# Designing a minibinder for Archease

The target is Archease from Archaea, possibly a single domain of it.

Target sequence: MDYEFLDITSDVMFRAYGANEAELFINAGRAMFSVICEIESVKPEKTVEITVSAEGVEELLFEWLSRLLTESEIEEIFFSEFLVDEIREKDGQHTLKGRALGEDASVEKGGTLVKGVTYYSFKIEEKEDMLVATVTLDI

Starting binder: MSEEERRRRRERDKEIAKEVMASYSKYLAEIPKDKSEEEVADILAEILNNYLDRNPEVEPTEELWDFLFEYLKRRLLPR

Every structure and outcome here reflects a prediction of the interface, and none is a laboratory measurement.

## The helices facing target I74 and E75

What does Y to T at position 71, in the binder's third helix, do? It ranks better than the start and becomes the running best. Y71 rests against target E73 and I74, while the smaller T71 only grazes them, and binder F67 also eases off I74. Less contact does not readily explain a gain, though the ring may have crowded this spot.

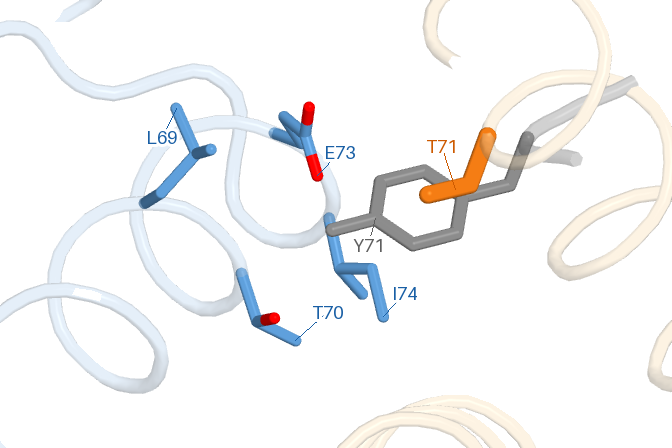
Y to T at position 71, with the old side chain gray, the new one orange, and target L69, T70, E73 and I74 blue. Each close-up shows one of several predicted models, with close polar atoms joined by dashes; the text counts only contacts that most of the models share.

How does K to I at position 14, in the first helix, fare? It ranks far worse, so K14 stays. Lysine lays its hydrocarbon stem against target I74 and forms a salt bridge with E75. Isoleucine hardly reaches either, suggesting that length and positive charge both matter here.

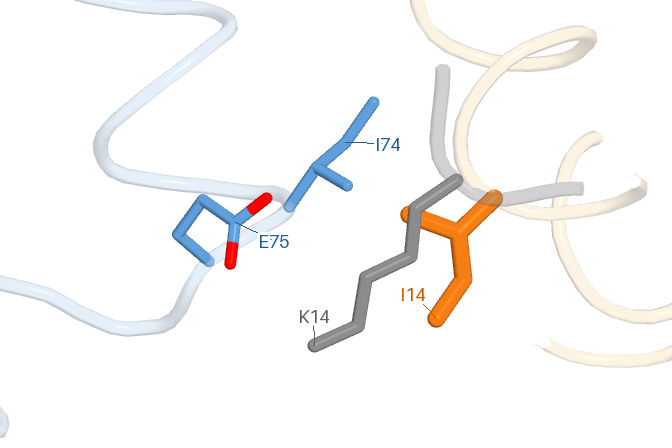
K to I at position 14, beside target I74 and E75.

## The binder's loops

Does N to H at position 55 matter? It is predicted to be harmless but no help, and is not kept. Neither side chain makes steady contact with the target from this loop.

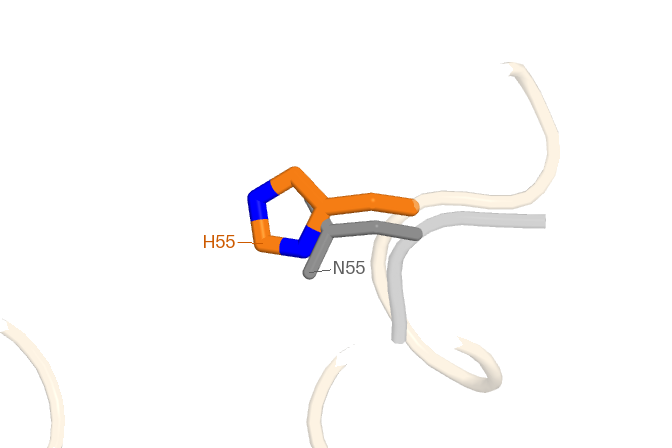
N to H at position 55, with no target residue close enough to draw.

What about P to N at position 60? The design ranks about level with the running best, which keeps P60. This loop position also lacks a lasting target contact before and after. In both loop rounds, binder R79 loses contact with target I139 at no evident cost.

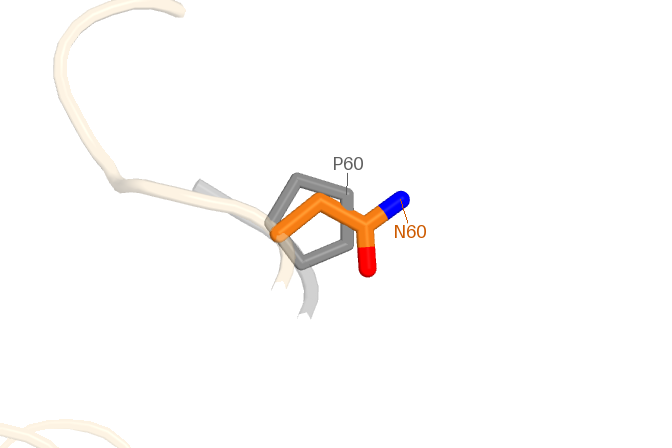
P to N at position 60, with no target residue in drawing range.

## Around target T70 and E73

What follows from R to M at position 75, in the third helix? The substitution is predicted to be harmful and is dropped. R75 lies against target L69, hydrogen bonds to T70 and forms a salt bridge with E73. Methionine only brushes target K115, and the bridge from binder K33 to target D138 also goes. Losing arginine's charged, hydrogen-bonding tip probably accounts for the decline.

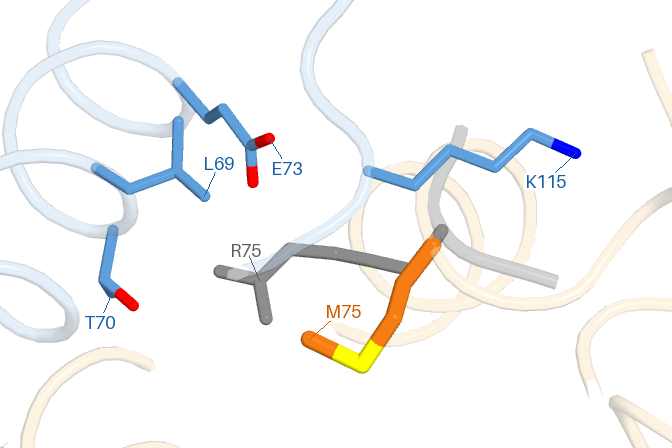
R to M at position 75, among target L69, T70, E73 and K115.

How does K to R at position 18, in the first helix, compare? It scores far below the running best, so K18 remains. Both residues form salt bridges with target E71 and E75, but arginine loses lysine's close fit against T70 and E75. Other contacts shift both ways. They do not fully explain so large a drop, though shape seems to matter beyond charge.

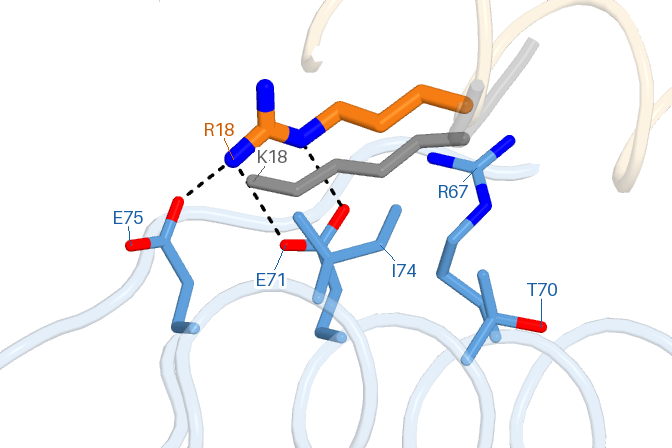
K to R at position 18, with target R67, T70, E71, I74 and E75.

What happens with R to K at position 74, in the third helix? The ranking hardly moves, and R74 stays. Arginine skims target E73, L113 and K115, while K74 hydrogen bonds to K115 through its own backbone, which needs no particular side chain.

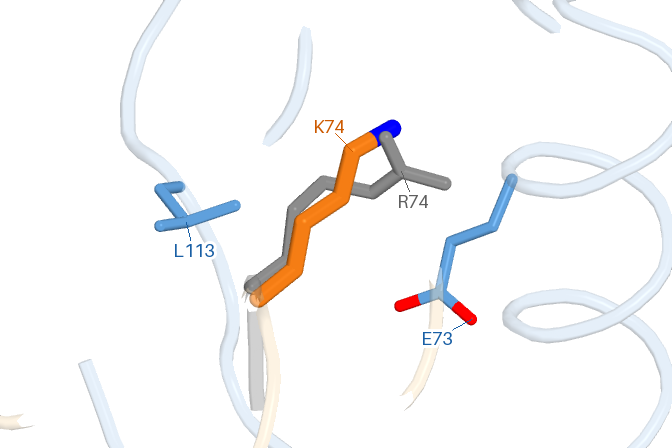
R to K at position 74, near target E73 and L113.

And R to L at position 74? This also ranks about the same and is set aside. Leucine makes the same backbone bond, and both it and binder R75 settle against target E73. The position appears to tolerate charged and nonpolar residues alike.

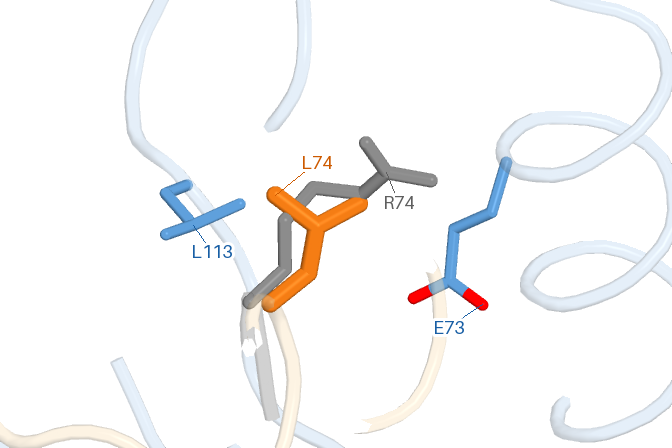
R to L at position 74, near target E73 and L113.

## Target Y119, E63 and K115, and the binder's loops

What comes of pairing K to R at position 26 with L to F at position 76? The pair scores above the running best, and both are carried forward. In the first helix, R26 keeps lysine's contact with target Y119 and adds a hydrogen bond to it. Position 76, in the third helix, has no steady target contact either way. The new bond is a plausible cause, but neither substitution is tested alone.

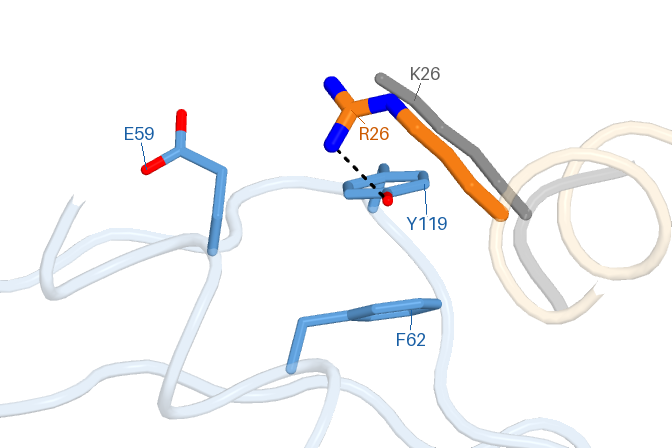
K to R at position 26, with target E59, F62 and Y119.

Does S to T at position 36, in a loop, change anything? It is predicted to be neutral and is not adopted. Neither residue holds a target contact. Binder R26 gains contact with target E59 and a salt bridge to E63, without evident benefit.

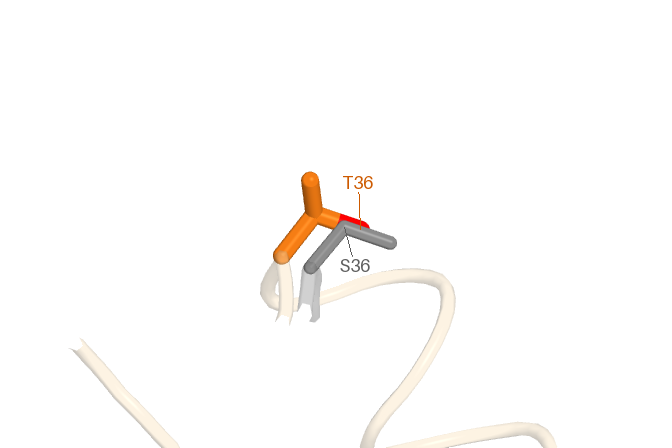
S to T at position 36, with no target residue near enough to show.

How do R to V at position 26 and R to Y at position 75 fare together? They rank far worse, and both arginines stay. V26 cannot hydrogen bond through its side chain and scarcely reaches target Y119. Y75 leans on target K115 and G116, giving up L69, T70 and E73. Either loss could contribute, and this round cannot separate them.

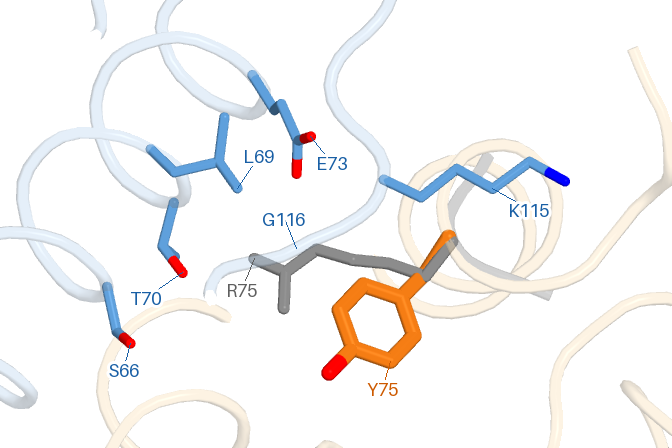
R to Y at position 75, with target S66, L69, T70, E73, K115 and G116.

What about M to H at position 21 with S to F at position 25, both in the first helix? The combination is predicted to be very harmful and is discarded. H21 keeps methionine's contact with target T70 and adds I74. F25 trades serine's hydrogen bond to target E63 for contact with S66, L69, T70 and G116, while binder R26 loses its hold on target Y119. The added bulk may disturb how the helix sits.

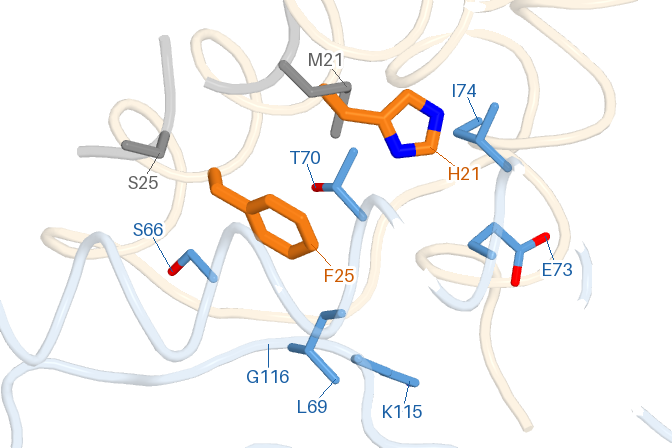
M to H at position 21 and S to F at position 25, with target residues including S66, L69, T70 and I74.

What is the effect of P to N at position 78, in the binder's tail? It scores far below the running best, so proline remains. P78 only grazes target K115, and N78 only grazes L113. However, binder L77 loses its backbone hydrogen bond to K115, R26 its bond to target Y119, and T71 its contact with target E73. Proline's rigid ring may help hold the tail in place.

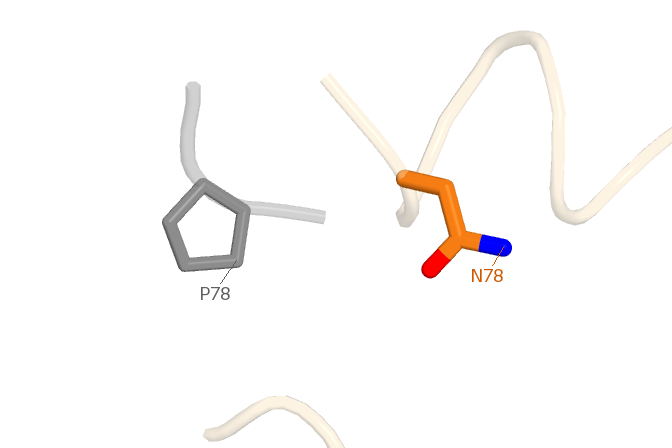
P to N at position 78, with the old binder laid onto the new pose and no target residue close enough to draw.

What does S to F at position 25 do alone? It ranks far worse and is dropped. The ring again exchanges the bond to target E63 for contact with S66, L69, T70 and G116. It therefore does harm without H21, perhaps because it is too large for this site.

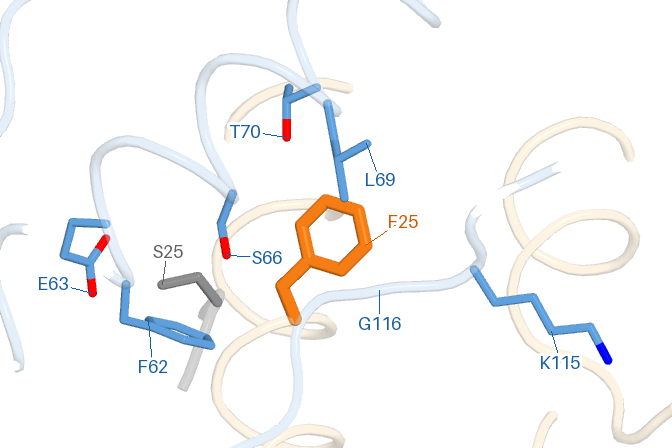
S to F at position 25, with target F62, E63, S66, L69, T70, K115 and G116.

## Along the target helix from E63 to E75

How does F to I at position 67, in the third helix, turn out? It is predicted to be helpful and joins the running best. F67 makes only glancing contact with target I74, whereas I67 nestles against it. The branched side chain probably fits this nonpolar spot better than a flat ring.

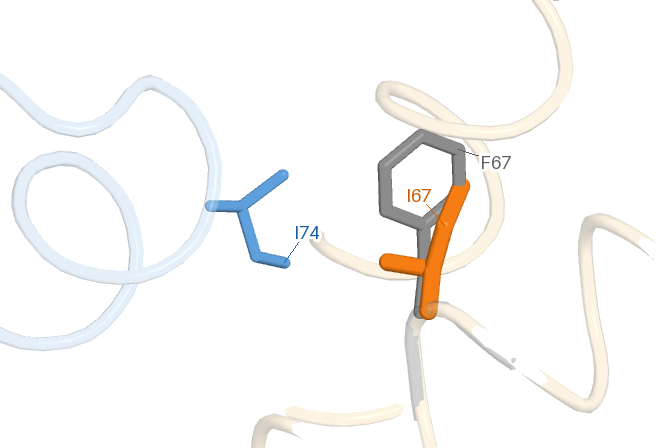
F to I at position 67, beside target I74.

What does E to R at position 11, in the first helix, bring? It ranks about the same, so E11 stays. A like-charge encounter with target E75 becomes a salt bridge, but binder K14 loses its own bridge to E75. One partner seems simply to replace another.

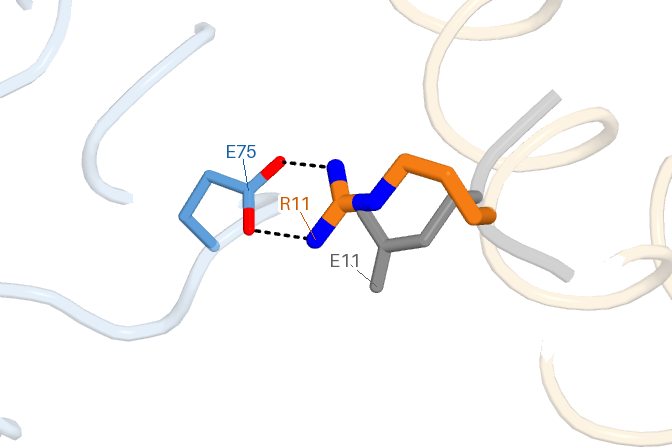
E to R at position 11, beside target E75.

Where does S to A at position 25 land? It scores about level with the running best, which keeps S25. Alanine loses the hydrogen bond and only lightly meets target F62, E63 and S66. Taken with the phenylalanine result, this suggests that small size matters more here than the bond.

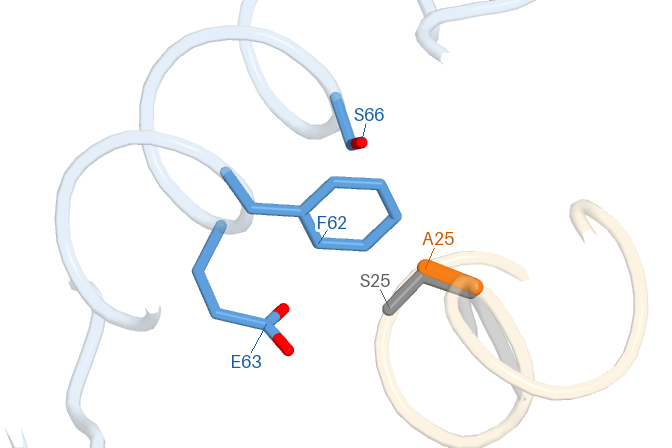
S to A at position 25, with target F62, E63 and S66.

## The whole interface

The overall best carries K to R at position 26, F to I at position 67, Y to T at position 71 and L to F at position 76. It ranks far better than the start, and its interface is predicted with confidence.

Final binder: MSEEERRRRRERDKEIAKEVMASYSRYLAEIPKDKSEEEVADILAEILNNYLDRNPEVEPTEELWDILFETLKRRFLPR

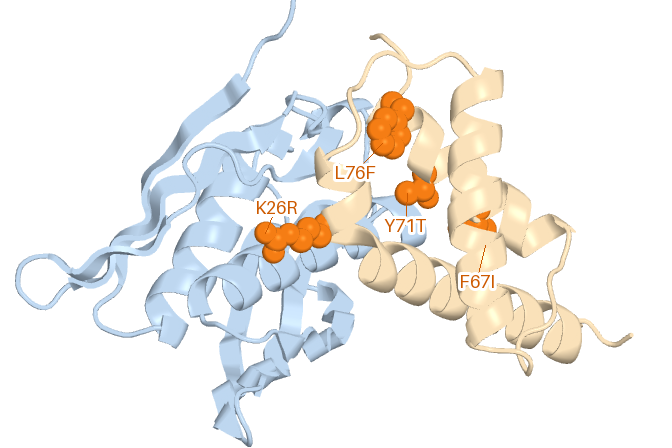
The final complex, with the target pale blue, the binder pale orange and side chains that differ from the start as orange spheres.

The predictions favor long, positive side chains facing the target's acidic E71, E73 and E75: lysine at binder positions 14 and 18, and arginine at 75. Beside target E73 and I74, they prefer compact I67 and T71 to aromatic rings. They also favor a small residue at binder position 25, proline at 78, and R26 against target Y119, although the benefit of R26 is seen only together with F76.

Binder positions 11, 36, 55, 60 and 74 tolerate the substitutions tried. The predictions argue against uncharged replacements at 14 or 75, a bulky ring at 25, asparagine at 78, and arginine at 18, even though it preserves the charge.